Editing a minibinder against a response regulator

Our target is the CheY-like receiver domain of a response regulator, a protein that also has a winged-helix DNA-binding domain. The site is a mostly helical surface where exposed hydrophobic side chains lie among charged ones.

Here is the target: MATILIIDDSPTDVRVFTTLLERAGHQVVAVSSAEEGIERVRTDMPNLVIMDVIMPGMNGFQATRTLTRDPKTQNVPIVMITTKSMETDRVWGLRQGARAFITKPVNEKELLACINELLPSEK

And here is the starting binder, 74 residues long: MLENLSDKELIKAIIKRLIELAKKIGDDAGIFVYAILERLEKSPLSDEDRADYLFNAIDYLEELEKEAEERERQ

Backbone model:
Amino acid sequence: MATILIIDDSPTDVRVFTTLLERAGHQVVAVSSAEEGIERVRTDMPNLVIMDVIMPGMNGFQATRTLTRDPKTQNVPIVMITTKSMETDRVWGLRQGARAFITKPVNEKELLACINELLPSEK
Amino acid sequence: MLENLSDKELIKAIIKRLIELAKKIGDDAGIFVYAILERLEKSPLSDEDRADYLFNAIDYLEELEKEAEERERQ
């Protein structure tokens, strides 16, 4: 079991991700803006962040960079999940420190496999 | 490949992508992109801040393109 923070301004996507992750046995917290998400990571230190790219205000690239440059939060793995599908999107996102980049619509198996690989292992 | 490009080279690729999208959409998009690129040239921004502006601009234009395509289908 892990605590996963979702930063995504789409209620529909949040509901889908929350359902999938809770069914897999994870605790899920969701926020709808990058700014709120950054503060939540700093206070709660979740085991993993799911980060949408397209949001009003600060976008997911900015938020990912902010978290990965902060020594306090830099080790929290970030998975970007977005409708953006161009190679420049993926390369830039990974360069900002994201550990994975997944294009919406999300395959359940792909998401869960990605998360399991990035979560701290007790093994 | 793109993974080997410097940040500055990636930004040039993103600018090219923005310009192509504006050409696809039409006149108002071109004016918007010109204003963005002029602001970026005149501002002392880091490469990261430049990329942020460019991706936000792409997002806006992609939303406009999507809305235009929906109207044409109806």

The target offers two aromatic residues, Phe61 and Trp92, along with Thr88, Val91 and the basic side chains of Arg65, Lys84 and Arg95. The binder meets them with its N-terminal loop and its first and third helices. Each round edits the best design so far, which we call the parent. Every structure and binding effect here comes from computer prediction, not from measurement.

We begin with L2N and D7Q together, and get a predicted loss. In the parent, Leu2 in the binder's loop rests against the target's Glu87 and Thr88, while Asp7 in the first helix touches Trp92 and pairs with Arg95. The variant cannot be placed reliably, and we cannot divide the blame between the edits.

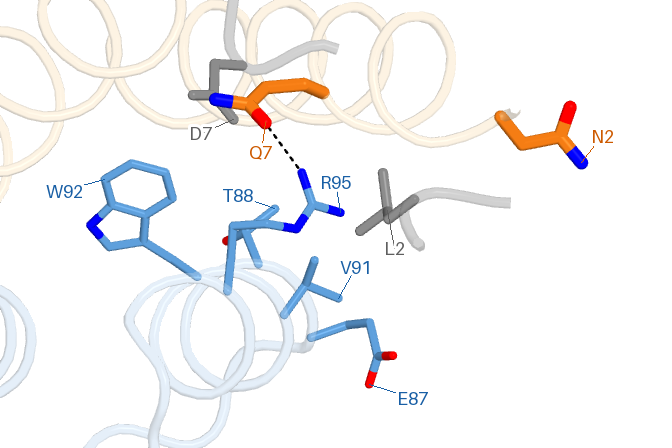
L2N and D7Q near the target's Glu87, Thr88, Trp92 and Arg95, with old side chains gray, new ones orange and target residues blue. In every panel, a dashed line is a polar contact in that particular model; only those that persist from model to model count as bonds in the text.

Next, D52A in the third helix also gives a predicted loss. The binder's Asp52 lies against the target's Gln62 and forms a salt bridge with Arg65. Alanine may offer too little to this polar patch, though there is no dependable structure to check.

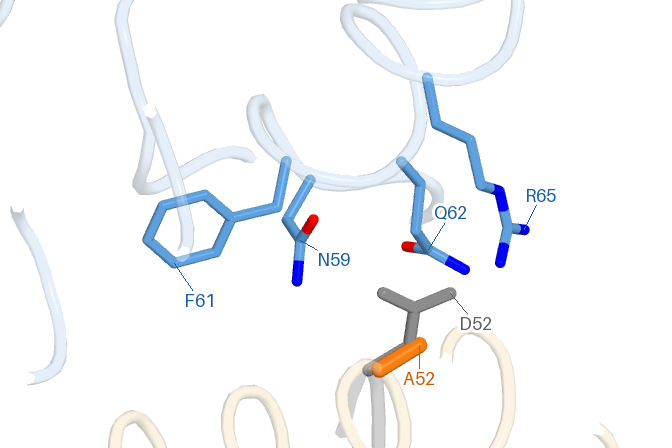
D52A beside the target's Gln62 and Arg65.

With S6D, the prediction is essentially unchanged. Serine and aspartate alike only graze the target's Arg95 from this loop position. A salt bridge appears elsewhere, between binder Glu62 and target Lys84, without evident benefit.

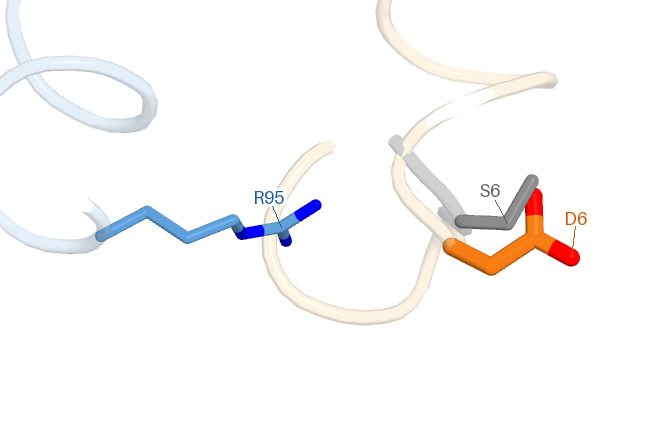
S6D with the target's Arg95.

A13V, in the first helix, brings a predicted gain. Alanine hardly reaches the target's Thr88, whereas valine packs against it. The extra methyl groups plausibly fill a small gap, even though binder Leu10 loses contact with target Val91. We carry Val13 forward in the new parent.

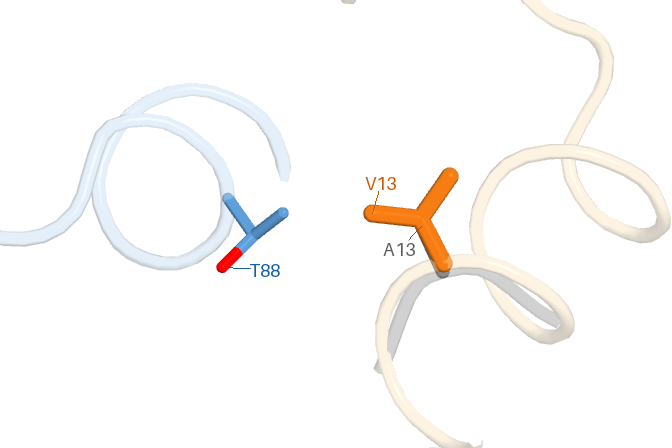
A13V beside the target's Thr88.

Back in the loop, N4D makes no appreciable difference to the prediction. Neither side chain does more than brush the target's Arg95. The contact between binder Val13 and target Thr88 drops out of this model, so we should hold our explanation of the previous round loosely.

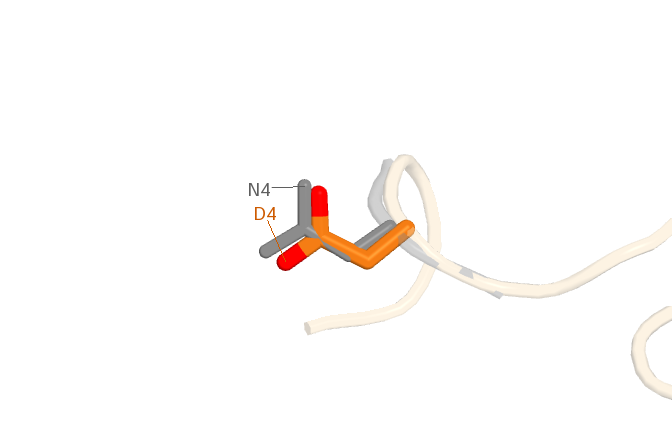
N4D, with no target residue close enough to draw.

One position along, L5P produces a large predicted loss. The binder's Leu5 makes a backbone hydrogen bond to the target's Arg95. Proline has no amide hydrogen and restricts the backbone, so it may disrupt that arrangement, but the variant's placement is too uncertain to say.

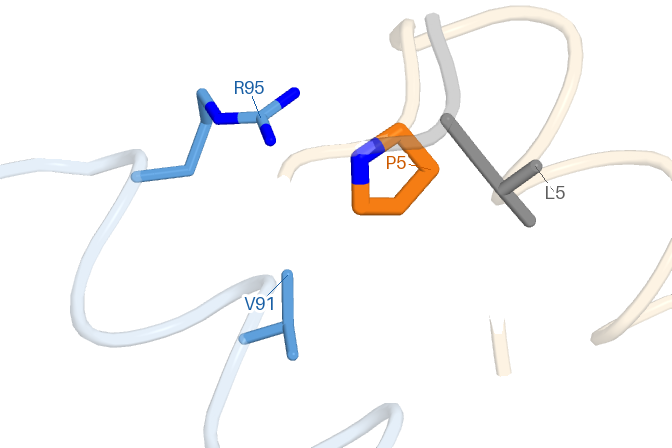
L5P near the target's Val91 and Arg95.

We return to the third helix with D52T, and the predicted loss is large. Threonine keeps the contact with target Gln62 but has no salt bridge to Arg65, and binder Asn56 loses its hydrogen bond to target Asn59. Perhaps a side chain that branches so near the backbone sits badly in this helix and disturbs its neighbors.

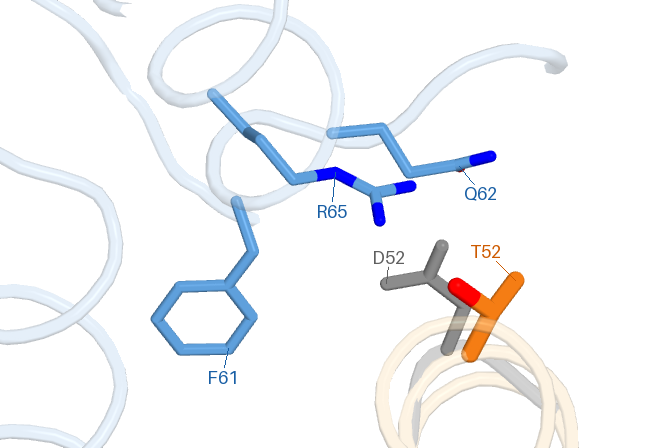
D52T with the target's Phe61, Gln62 and Arg65.

R17E reverses a charge in the first helix and yields a predicted gain. The binder's arginine forms a salt bridge with target Asp89, but also sits near the positive Lys84. Glutamate gives up that bridge, keeps the Met86 contact and the hydrogen bond to Thr88, and adds packing against Thr88. Relief from repulsion and a closer fit probably outweigh the missing ion pair. Glu17 joins Val13 in the parent.

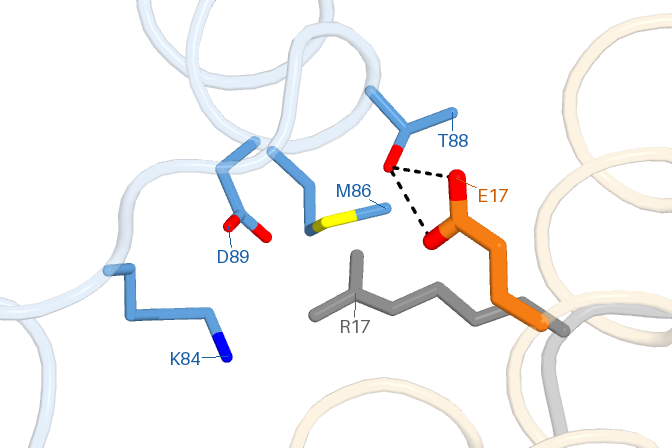
R17E among the target's Lys84, Met86, Thr88 and Asp89.

Y60F leaves the prediction about level. Neither ring makes lasting contact with the target from this third-helix position, so the hydroxyl seems to matter little, and the parent stays.

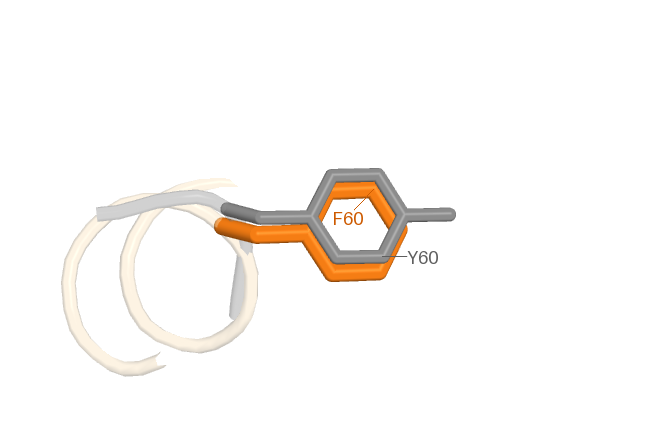
Y60F, with no target residue near enough to show.

In the same helix, F55L comes with a large predicted loss. The binder's Phe55 nestles against the target's Phe61, Asp89 and Trp92. Leucine still touches both aromatics but loses Asp89. New contacts appear, including a backbone hydrogen bond to target Lys84 and a salt bridge from binder Asp49 to target Arg65, yet they apparently cannot replace the fit of a flat ring.

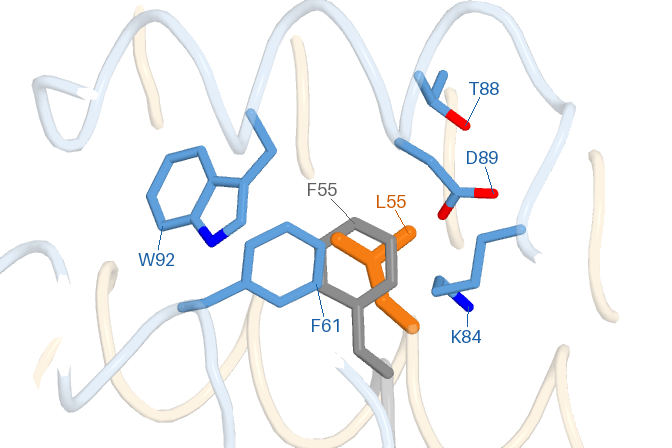
F55L with the target's Phe61, Lys84, Asp89 and Trp92.

For L2S, too, we see a large predicted loss. Serine is small and polar, and presumably cannot cover the target's Glu87 and Thr88 as leucine does. No trustworthy complex emerges to confirm this.

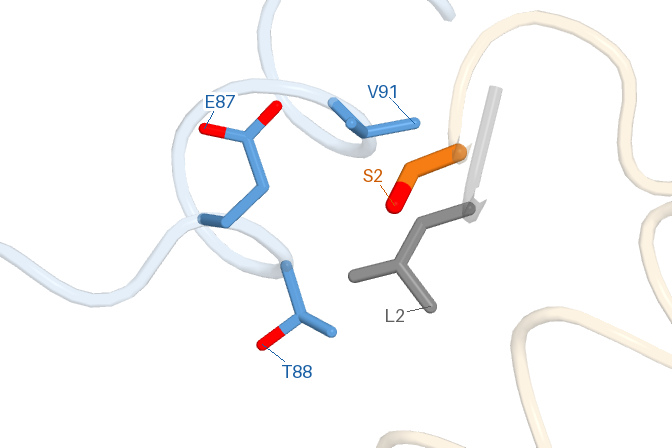
L2S near the target's Glu87, Thr88 and Val91.

D59S, in the third helix, is predicted to be roughly neutral. The binder's Asp59 touches target Ile54 and pairs with Lys84, while serine scarcely reaches either. Binder Glu48 also slips off target Trp92. However, binder Glu62 takes over the pairing with Lys84, which may compensate. The parent keeps Asp59.

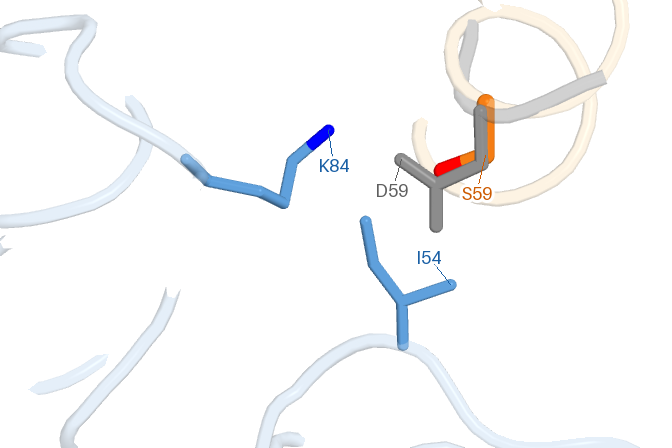
D59S beside the target's Ile54 and Lys84.

Now comes F55W, and with it a large predicted loss. Tryptophan is aromatic, but may be too bulky for the space phenylalanine occupies against the target's Phe61, Asp89 and Trp92. That remains an inference, since the model finds no convincing placement.

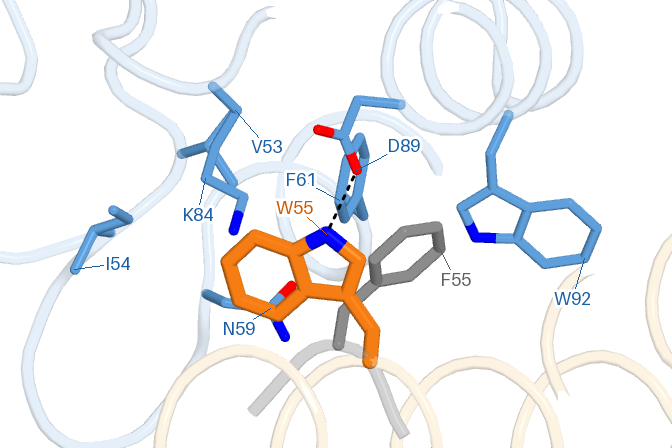
F55W among target residues including Phe61, Asp89 and Trp92.

Combining L5W with F55I likewise leads to a large predicted loss. One edit alters the loop residue that bonds to target Arg95, and the other removes the ring facing Phe61 and Trp92. The resulting structure is uncertain, and either edit could be responsible.

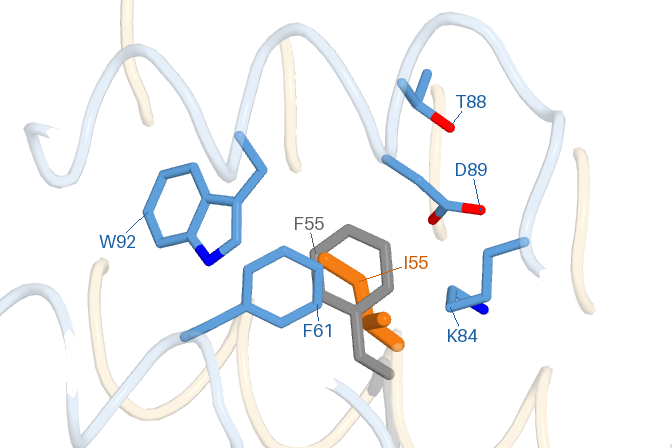
F55I with the target's Phe61, Asp89 and Trp92.

The pair E17R and E62L gives a predicted loss. Binder Arg17 regains its bridge to target Asp89 and its closeness to Lys84, and binder Val13 comes off Thr88. In the third helix, Leu62 loses the faint contact glutamate had with Lys84. The result agrees with the earlier charge reversal, although E62L may contribute.

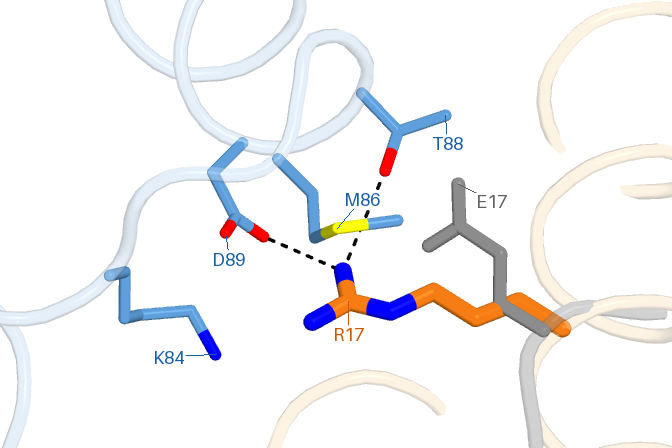
E17R among the target's Lys84, Met86, Thr88 and Asp89.

Taken alone, L2N causes a large predicted loss. Leucine's packing against target Glu87 and Thr88 gives way to glancing contacts with Thr88, Val91 and Arg95. Binder Leu10 now reaches Thr88 and binder Glu62 pairs with Lys84, but this is not enough. As with serine, the likely problem is missing hydrophobic surface.

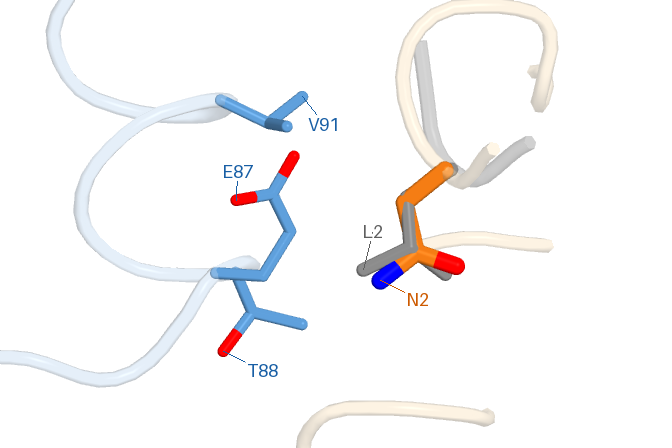
L2N near the target's Glu87, Thr88 and Val91.

When S6Q and N56L arrive together, the outcome is a predicted loss. Gln6 only skims the target's Arg95, as serine did. In the third helix, Leu56 gives up asparagine's hydrogen bond to target Asn59 and finds no stable contact instead. That bond is a reasonable suspect, but this round does not isolate it.

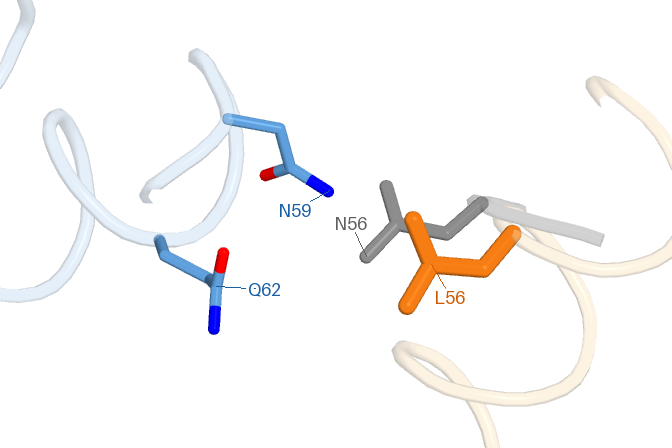
N56L beside the target's Asn59 and Gln62.

M1S with D52N delivers a predicted gain. The binder's first residue has no settled contact before or after. Asn52 stays against target Gln62 and exchanges the Arg65 salt bridge for a hydrogen bond to Trp92. Binder Leu10 regains target Val91 and binder Phe55 reaches Thr88, while binder Glu48 stops packing against Arg65. The contacts point toward Asn52, but neither edit is tested alone, and both pass into the parent.

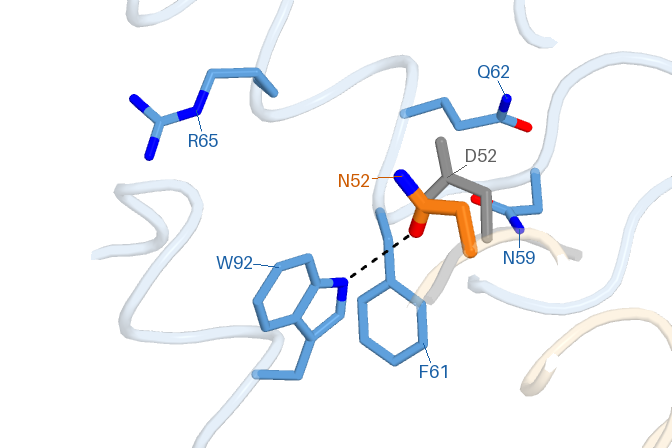
D52N with the target's Gln62, Arg65 and Trp92.

On this parent, F55L again shows a large predicted loss. Leucine holds on to the target's Phe61 and Trp92 but lets go of Thr88 and Asp89, and added packing between binder Asp59 and target Lys84 does not rescue it. Phenylalanine's reach seems to matter in both backgrounds.

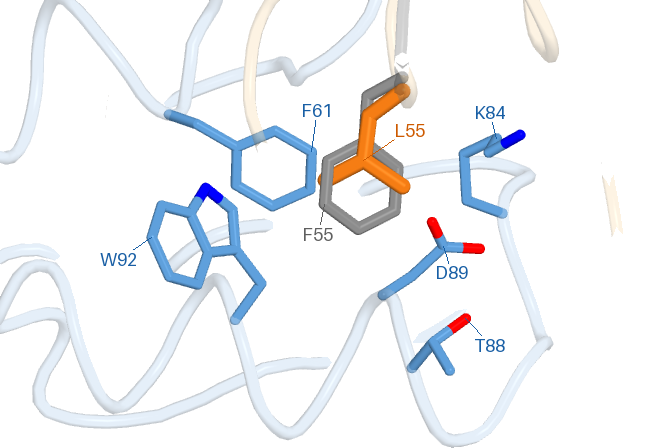
F55L with the target's Phe61, Thr88, Asp89 and Trp92.

So our best design carries M1S, A13V, R17E and D52N. It shows a large predicted gain over the start, and its interface is modelled with confidence.

Its sequence is: SLENLSDKELIKVIIKELIELAKKIGDDAGIFVYAILERLEKSPLSDEDRANYLFNAIDYLEELEKEAEERERQ

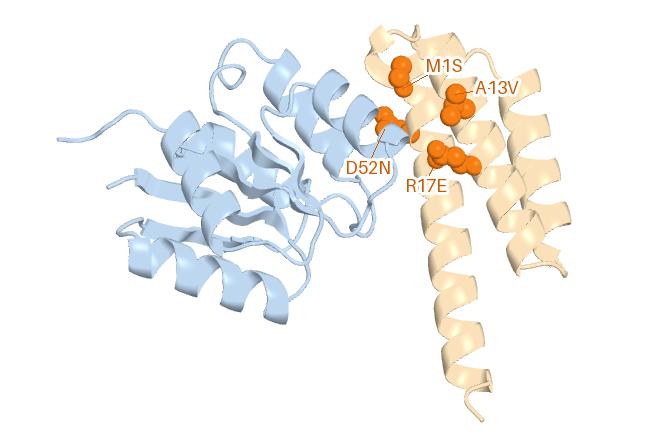
The final complex, with the target pale blue, the binder pale orange and side chains that differ from the start as orange spheres.

What, then, does this target want from a binder? The predictions favor phenylalanine at binder position 55, against the target's Phe61 and Trp92, and leucine at position 2, over Glu87 and Thr88. Along the first helix they favor valine at 13 and glutamate at 17, both against target Thr88. In the third helix, the preferred design has asparagines at 52 and 56, hydrogen bonded to target Trp92 and Asn59, though the evidence for each comes from paired edits.

The predictions argue against a smaller or bulkier replacement for binder Phe55, a small polar residue at 2, proline at 5 where the backbone meets target Arg95, alanine or threonine at 52, and a positive charge at 17 near target Lys84. Binder positions 4, 6, 59 and 60 tolerate the single edits tried. On this surface, the predictions favor close packing and well-placed hydrogen bonds over simply collecting salt bridges.